# Mutating a minibinder against a cyclic nucleotide-binding domain protein

The site on this gammaproteobacterial cyclic nucleotide-binding domain-containing protein posed a mixed chemical problem. Its helices presented leucine, methionine and aromatic side chains next to acidic and polar groups, so a binder had to cover a greasy surface without stranding charges away from water.

Target sequence: MSNAFRSLLDNPDFKSQVKYRVKRIKAGEKILKQGVKHHYLYFILEGTVRVSIQGKKRVRPGIADLDSDNIFGEFALFDDFPASADVVSLTESKLIEIDTSSLQTFMNAHPKIGYNLLLYIMSALIHRLQHADKCIVNLYAWGIEAHQIDKYLDE

Starting design, a helical minibinder of 77 residues: GREEELSPSTSRFLRRFLELVKKYFGAPRSRRPEVYERYAPRMSPEAARLARFFLRFFAKNPQARRNFVELMEAELQ

The two are predicted to dock like this:
């Protein structure tokens, strides 16, 4: 199972049950703005996007570039998070924009597919944590530090 | 195969996380912070925060939690 999201594009149930759009993005176009609420997960078909997080003071901003077969915006699938980072396309890009509510409904209706998608997301996030030069950058990209995740567990 | 797609460190996290999920949601709600605090030192601070994030998702999505436990146990056993 090398990429569970790419396999979805050939799944007739996904195509009929999930709200998604193919979007073509110009180089330099902002896709997500840090702090702005959104309801989409994005999968990169072609091109490269830059994820960047503004620090509080004169701390150097966190930057990561993502190319094809990567996802971003995935926190919207799990909670009502505002975007944890700015996301800007560095190239002309082709993305799949997926509505997270309909994706979640689809995942519940198709437990094996849902498990594989969840495992893919968890594995990607773990890998980003473990291989980043700065773990703080990855945590900001995930929005965990900015939203004080400890508060969510107390609810 | 599939085993080669997961790094040893990713597999280690998922095994620990599966154990945490089972113990956390098997405990009364009032005792869950204690369960988490017992497991958190077994992970890096960043991994522990990620685990806490997924626990919140499973609290809100019990069907996804049950599916994860069932299928992950089958895959790891």
């Amino acid at each position: 199972m090398s990429n569970a999201f790419r396999s979805l594009l050939d799944n007739p149930d996904f195509k009929s049950q999930v709200k998604y759009r193919v979007k073509r993005i110009k180089a330099g176009e902002k896709i997500l703005k840090q702090g702005v609420k959104h309801h989409y997960l994005y999968f990169i078909l072609e091109g490269t996007v830059r994820v960047s997080i503004q620090g509080k003071k004169r701390v150097r901003p966190g930057i990561a570039d993502l190319d094809s077969d990567n996802i971003f915006g995935e926190f919207a699938l799990f909670d009502d998070f505002p975007a944890s980072a700015d996301v800007v396309s560095l190239t002309e890009s082709k993305l799949i924009e997926i509505d997270t509510s309909s994706l979640q409904t689809f995942m519940n209706a198709h437990p094996k597919i849902g498990y594989n998608l969840l495992l893919y997301i968890m594995s990607a996030l773990i890998h980003r944590l473990q291989h980043a030069d700065k773990c703080i950058v990855n945590l900001y990209a995930w929005g965990i530090e900015a939203h004080q995740i400890d508060k969510y567990l107390d609810e | 195969g599939r085993e080669e797609e997961l790094s040893p460190s990713t597999s280690r996290f998922l095994r620990r996380f599966l154990e945490l999920v089972k113990k956390y949601f098997g405990a009364p709600r009032s005792r869950r912070p204690e369960v988490y605090e017992r497991y958190a030192p077994r992970m890096s601070p960043e991994a522990a925060r990620l685990a806490r994030f997924f626990l919140r998702f499973f609290a809100k999505n019990p069907q996804a939690r049950r599916n994860f436990v069932e299928l992950m146990e089958a895959e790891l056993q």

All structures and binding changes described here were computed, and none was measured. Each trial mutated the binder, starting from the best design so far.

## Trial 1

Arg29 to Asn was paired with Phe53 to Trp. Arg29, in helix 2, grazed target Glu155, while Phe53, in helix 3, sat among target Phe75, Phe78, Phe81 and Ile149. Predicted affinity decreased sharply, and the starting design was retained. The variant could not be placed reliably on the target. The larger indole may have overfilled the aromatic pocket, although the mutations were not tested separately.

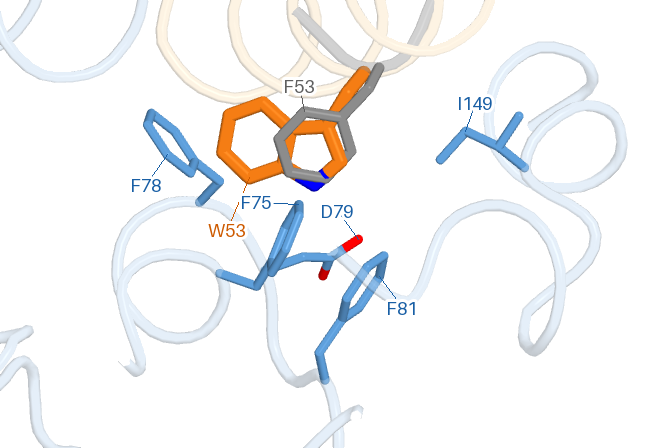
Phe53 to Trp, overlaid on the earlier pose near target Phe75, Phe78 and Phe81, with the old side chain gray, the new one orange and target residues blue. Dashes in these pictures mark polar contacts in a single prediction; the text counts only contacts that most of the models share.

## Trial 2

Helix 1 received Ser9 to Asn and Leu14 to Met. Ser9 had hydrogen-bonded to target Gln130, and Leu14 had rested against target Leu119. The variant scored about level with the starting design and was not kept. Asn9 touched Gln130 without the hydrogen bond, and Met14 reached target Met122 as well as Leu119, suggesting that both positions tolerated similar side chains.

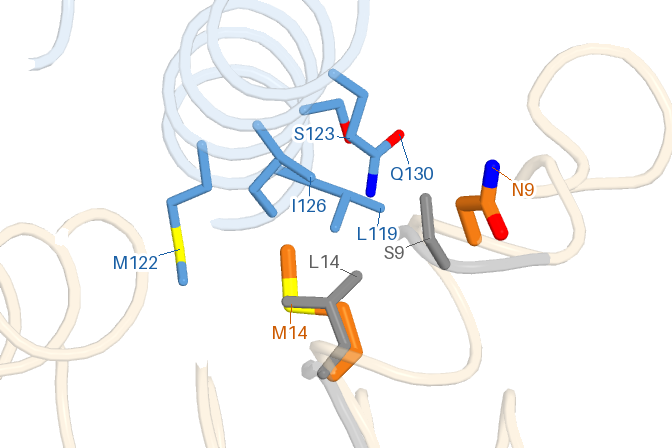
Leu14 to Met and Ser9 to Asn, with target Leu119, Met122 and Gln130.

## Trial 3

Leu50 to Val shortened a helix 3 residue lying against target Leu125, Ile126 and Leu129, and Asn61 to Met replaced a loop residue hydrogen-bonded to target Gln104. Predicted affinity hardly moved, so neither was adopted. Val50 lost Leu129, and Met61 only brushed the target. New contacts elsewhere, including binder Phe13 with target Met122, may have compensated.

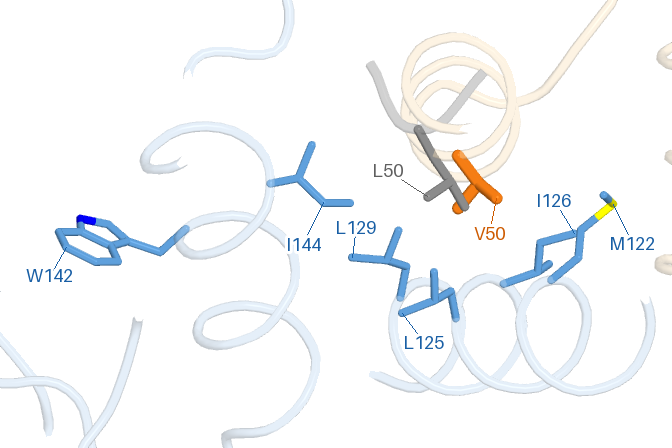
Leu50 to Val, with target Leu125, Ile126 and Leu129.

## Trial 4

Glu3 to Pro, Thr10 to Ala and Met72 to Ala came together. Glu3, in the N-terminal loop, had no lasting partner; Thr10, in helix 1, touched target Ser123; and Met72, in helix 4, touched target Tyr115. The variant was predicted to bind more tightly and became the best design so far.

Pro3 and Ala10 made only glancing contacts, and Ala72 still met Tyr115. Binder Gln63 now reached target Asn108, and binder Leu71 reached target Pro111 and Lys112. Smaller side chains may have let the helices settle closer, but no single mutation could be credited.

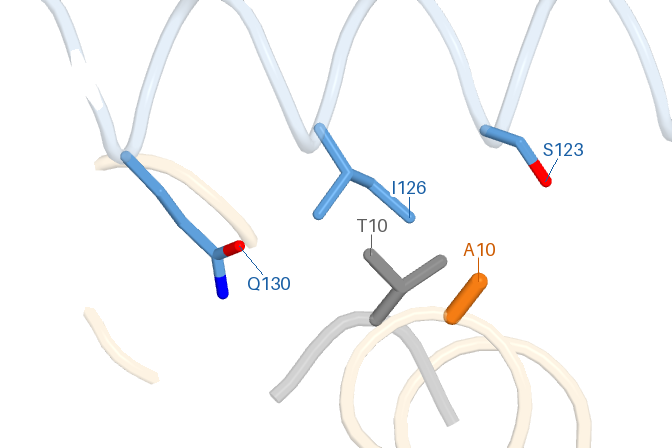
Thr10 to Ala, with target Ser123, Ile126 and Gln130.

## Trial 5

Arg29 to Asn returned, now with Leu71 to Met. Arg29 had hydrogen-bonded to the backbone of target Glu155, and Leu71 had lain against target Pro111, Lys112 and Tyr115. Predicted binding was essentially unchanged, and the variant was set aside. Met71 kept the same partners, while Asn29 had no persistent contact. This apparent tolerance pointed to Trp53 as the likelier problem in trial 1.

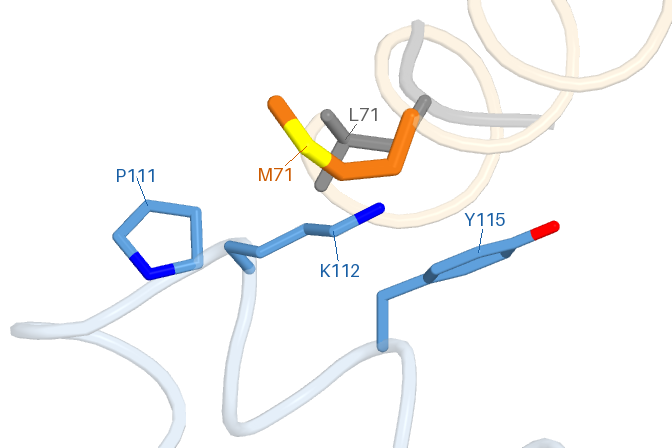
Leu71 to Met, with target Pro111, Lys112 and Tyr115.

## Trial 6

Helix 4 received Ala64 to Tyr and Glu75 to Ile. Ala64 had skimmed target Asn108, and Glu75 had leaned on target Tyr115 and hydrogen-bonded to it. The variant scored far below the best design so far and was dropped. No dependable complex emerged. Tyrosine may have lacked room at position 64, and an isoleucine side chain could not supply the hydrogen bond.

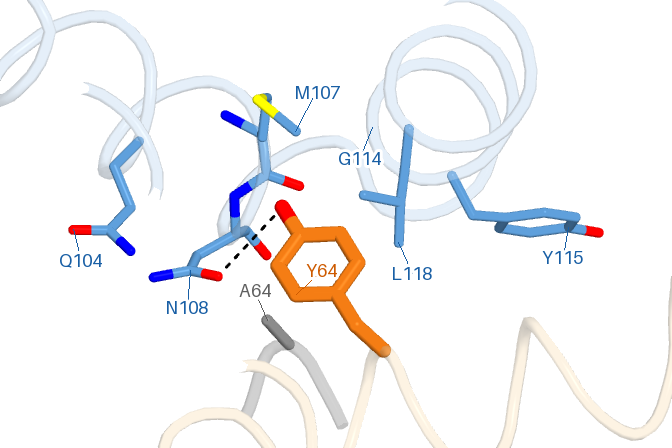
Ala64 to Tyr, with target Gln104, Asn108 and Tyr115.

## Trial 7

The mutations were Phe17 to Met, Phe54 to His and Glu75 to Thr. Phe17, in helix 1, touched target Met122; Phe54, in helix 3, contacted target Phe78, Met122 and Leu125; and Glu75 bonded to target Tyr115. Predicted affinity decreased greatly, and none was kept. The binding mode was uncertain. Burying polar histidine among hydrophobic residues was a plausible cost, though the other mutations could have contributed.

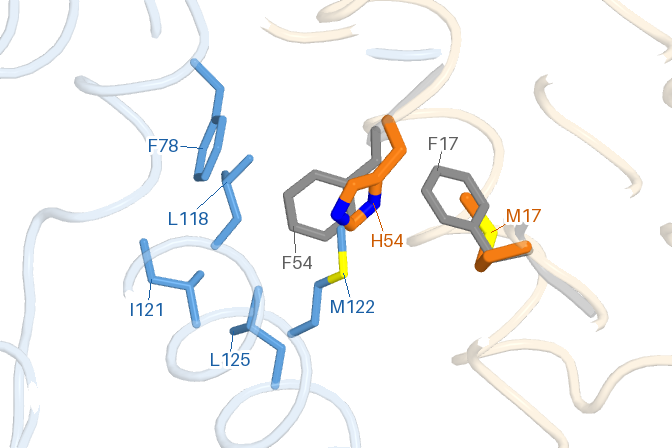
Phe54 to His and Phe17 to Met, overlaid on the earlier pose near target Phe78, Met122 and Leu125.

## Trial 8

Arg52 to Ala and Phe53 to Val altered neighbours in helix 3. Arg52 had formed a salt bridge with target Asp150 and touched target Leu153, and Phe53 had occupied the aromatic pocket. Predicted affinity increased, and both mutations were carried forward.

Ala52 retained only Leu153. Val53 kept target Phe75, Phe78 and Ile149 but lost Phe81, while binder Phe57 gained target Gln104. The contacts alone did not explain the improvement; perhaps less bulk let helix 3 seat more comfortably.

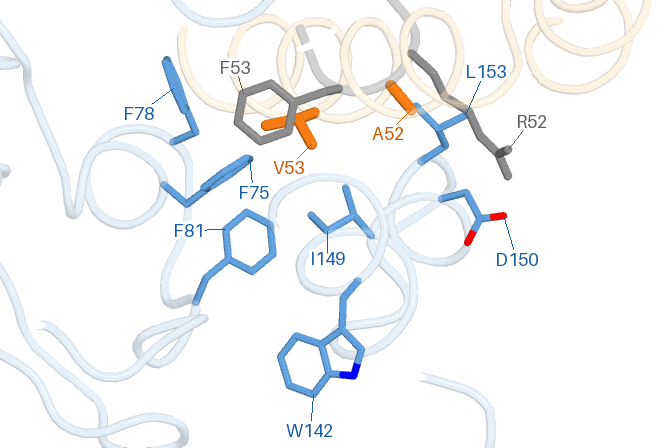
Phe53 to Val and Arg52 to Ala, with target Phe75, Phe78, Ile149 and Asp150.

## Trial 9

This trial combined Glu4 to Ile, Phe54 to Tyr and Phe68 to Leu. Loop residue Glu4 grazed target Ser2, Phe54 met target Phe78 and Met122, and Phe68, in helix 4, spanned target Tyr115 and Met122. The variant was predicted to bind much more weakly and was discarded.

Ile4 gained target Leu119 and Tyr120, and Tyr54 hydrogen-bonded to the backbone of target Leu118 and Met122, but Leu68 lost Met122. Burying a hydroxyl may have cost more than its bonds repaid, and losing the ring at position 68 may have added to that.

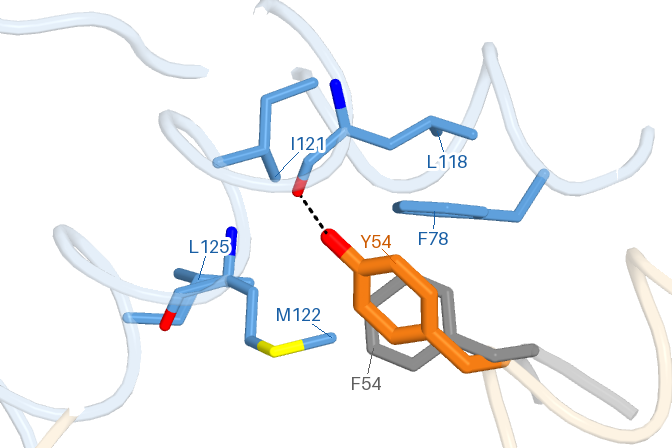
Phe54 to Tyr, with target Phe78, Leu118 and Met122.

## Trial 10

Leu14 to Met, Phe54 to Trp and Phe68 to Ala were made together. Leu14 had contacted target Leu119, while the phenylalanines shared target Met122 and touched target Phe78 and Tyr115, respectively. A large decrease in predicted affinity ruled the variant out, and its position on the target was unresolved. Since Met14 had been tolerated in trial 2, crowding by Trp54 or a cavity at Ala68 seemed the likelier cause.

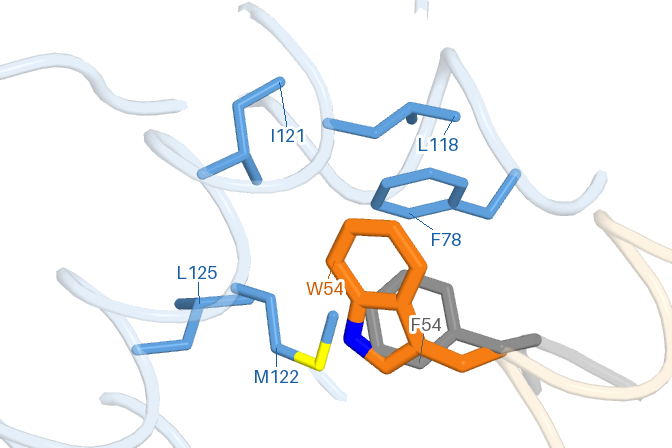
Phe54 to Trp, with target Phe78, Met122 and Leu125.

## Trial 11

Phe13 to Arg replaced a helix 1 ring lying on target Met122 and Ile126, and Pro33 to Gly changed a helix 2 residue just reaching target Asp154. The variant scored about the same as the best design so far, which stayed. Arg13 kept Ile126, probably through its aliphatic stem, and the Gly33 backbone hydrogen-bonded to Asp154. A ring appeared dispensable at position 13, at least in this pairing.

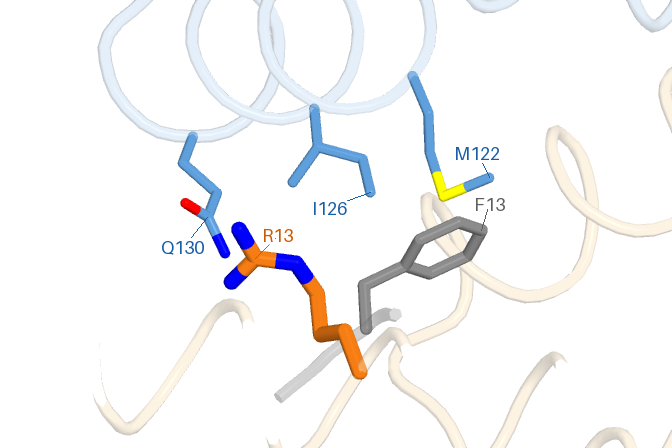
Phe13 to Arg, with target Met122, Ile126 and Gln130.

## Trial 12

Leu50 to Gln accompanied Arg56 to Lys and Phe68 to Leu. Leu50 nestled among target Phe75, Leu125, Ile126 and Leu129. Arg56, also in helix 3, formed salt bridges with target Asp79 and Glu155 and bonded to the backbone of target Tyr152, while Phe68 covered target Tyr115 and Met122.

Predicted affinity decreased steeply, and all were rejected. With no trustworthy complex, the cause was unclear. Gln50 would have put an amide in a greasy patch, lysine offered fewer hydrogen-bonding options than arginine, and Leu68 had also featured in the trial 9 loss.

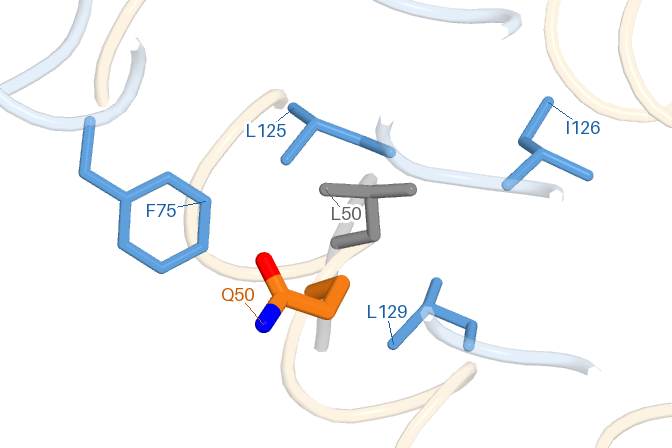
Leu50 to Gln, with target Phe75, Leu125, Ile126 and Leu129.

## Trial 13

Arg49 to Tyr and Asn67 to Tyr added rings to helices 3 and 4. Arg49 had touched target Ile144 and paired with the charge of target Glu145, and Asn67 had rested on target Pro111. The variant scored far below the best design so far and was not retained. It had no well-defined placement; the missing positive charge or the bulk of either ring could have been responsible.

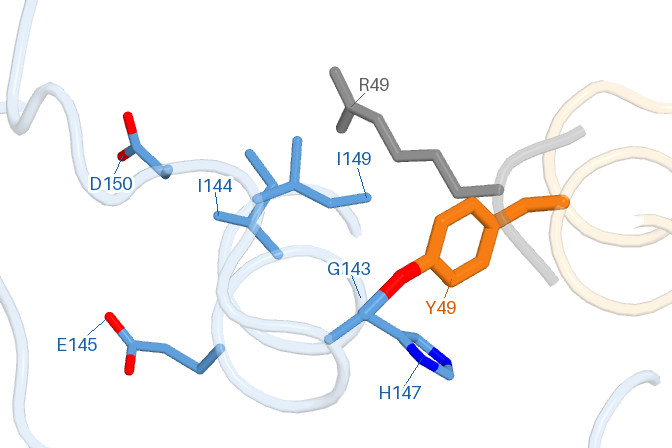
Arg49 to Tyr, with target Ile144, Glu145 and Ile149.

## Trial 14

Phe54 to Tyr was tried with Arg56 to Leu. Phe54 had contacted target Phe78 and Met122, and Arg56 had engaged target Asp79, Glu155 and Tyr152. The variant was predicted to bind more weakly and was dropped.

Tyr54 again bonded to the target backbone, while Leu56 lay against target Tyr152 and Leu153 without salt bridges. Either the buried hydroxyl or the lost charge could explain the decrease. The greater loss in trial 9 suggested that Ile4 or Leu68 had done harm there.

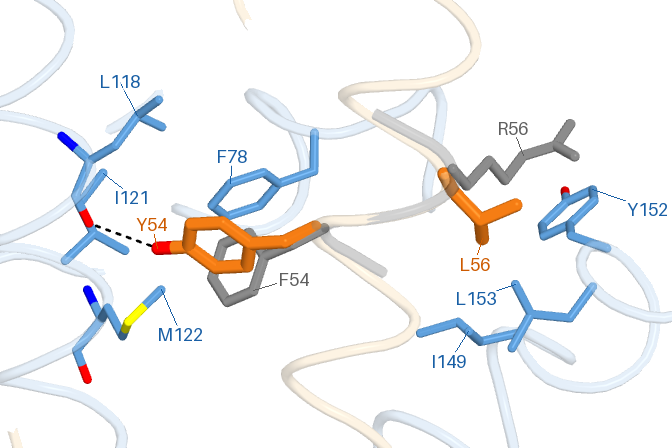
Phe54 to Tyr and Arg56 to Leu, with target Leu118, Met122, Tyr152 and Leu153.

## Trial 15

Leu50 to Glu and Leu55 to Arg introduced charges into helix 3. Leu50 had filled the patch around target Phe75 and Leu125, whereas Leu55 only brushed target Leu153. Predicted affinity decreased drastically, and neither was kept. No convincing bound arrangement was found. Burying a carboxylate was the likely penalty, consistent with position 50 accepting valine while the glutamine variant fared badly.

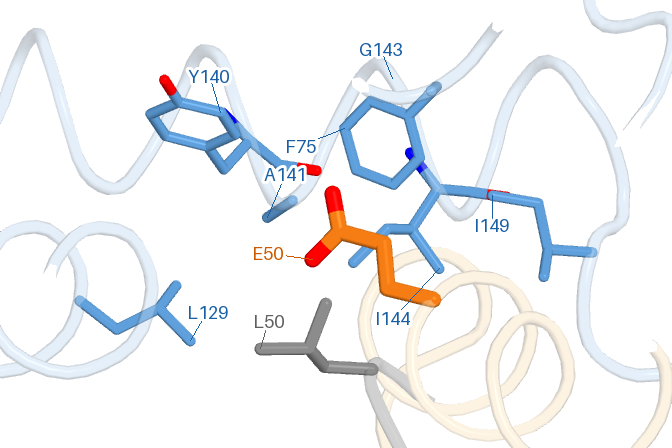
Leu50 to Glu, overlaid on the earlier pose near target Phe75, Leu129 and Ile144.

## Trial 16

Ser9 to Pro and Gln63 to Leu fell near the starts of helices 1 and 4. Ser9 had hydrogen-bonded to target Gln130, and Gln63 to the backbone of target Asn108. The variant scored above the best design so far and replaced it.

Both new residues touched the same partners without hydrogen bonds, and the binder shifted. Its Arg29 and Arg32 formed salt bridges with target Asp154 and Asp150, respectively, and its Tyr24 met target Ile149, while its Arg49 lost the bridge to target Glu145. The gain may have come from this rearrangement, or from proline steadying the start of helix 1.

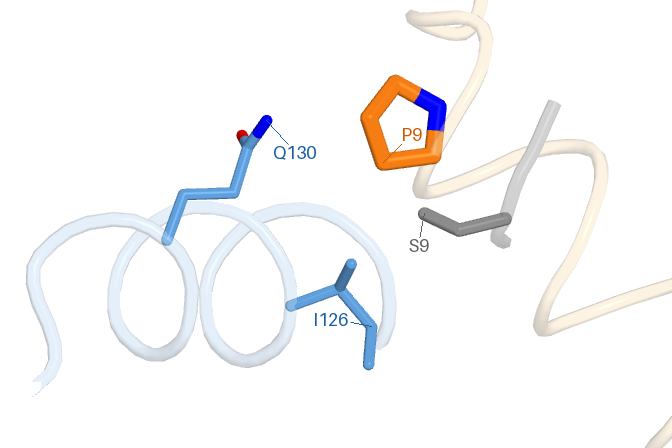
Ser9 to Pro, with target Ile126 and Gln130.

## Trial 17

Gly1 to His, Pro9 to Ala and Leu14 to Val were combined. Gly1 had skimmed target Lys112 and Asn116, Pro9 touched target Gln130, and Leu14 met target Leu119 and Met122. Predicted affinity held steady, and the mutations were not adopted. His1 found no stable partner, Ala9 kept Gln130, and Val14 lost Met122. Binder Phe13 picked up that methionine, possibly offsetting the loss.

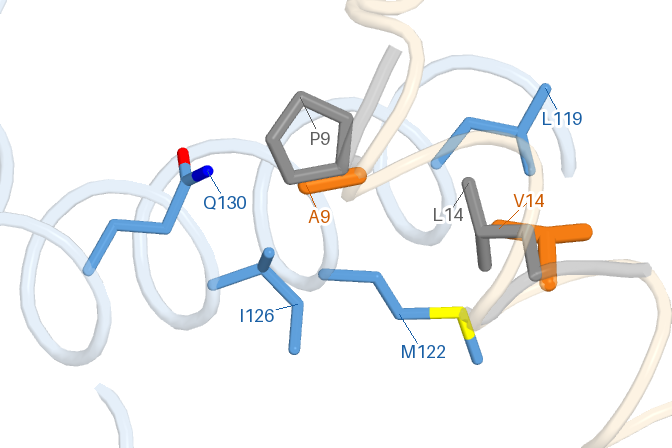
Leu14 to Val and Pro9 to Ala, with target Leu119, Met122 and Gln130.

## The final design

The best design overall came from trial 16 and was predicted to bind far more tightly than the start, with a confidently modelled interface. It carried Glu3 to Pro, Ser9 to Pro, Thr10 to Ala, Arg52 to Ala, Phe53 to Val, Gln63 to Leu and Met72 to Ala.

Final sequence: GRPEELSPPASRFLRRFLELVKKYFGAPRSRRPEVYERYAPRMSPEAARLAAVFLRFFAKNPLARRNFVELAEAELQ

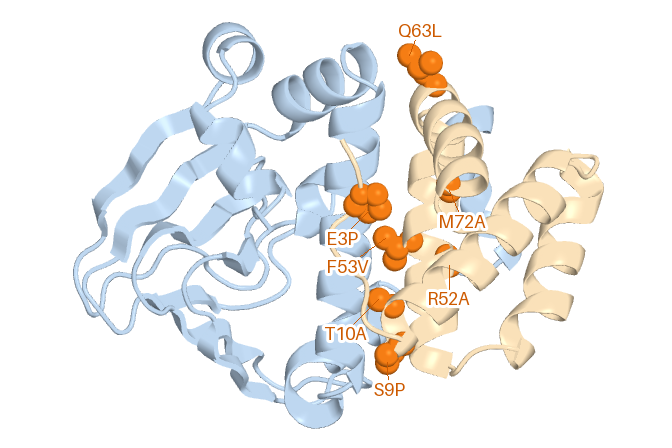
The final complex, with the target pale blue, the binder pale orange and side chains that differ from the start as orange spheres.

## What the predictions favored

The predictions favored a closely fitted hydrophobic face on binder helix 3, covering target Phe75, Phe78, Met122, Leu125 and Ile126. That meant leucine or valine at position 50, a compact valine at 53 alongside alanine at 52, and phenylalanine at 54. The better designs also kept binder Phe68 and Glu75 against target Tyr115, binder Arg56 beside target Asp79, and arginine at 49. Alanines at 10 and 72 accompanied a gain, while positions 9, 13, 14 and 71 accepted some variety.

Because mutations always came in groups, these preferences remained inferences. The predictions argued against polar or charged residues at 50, tryptophan at 53, histidine, tyrosine or tryptophan at 54, tyrosine at 64 or 67, and smaller side chains at 68.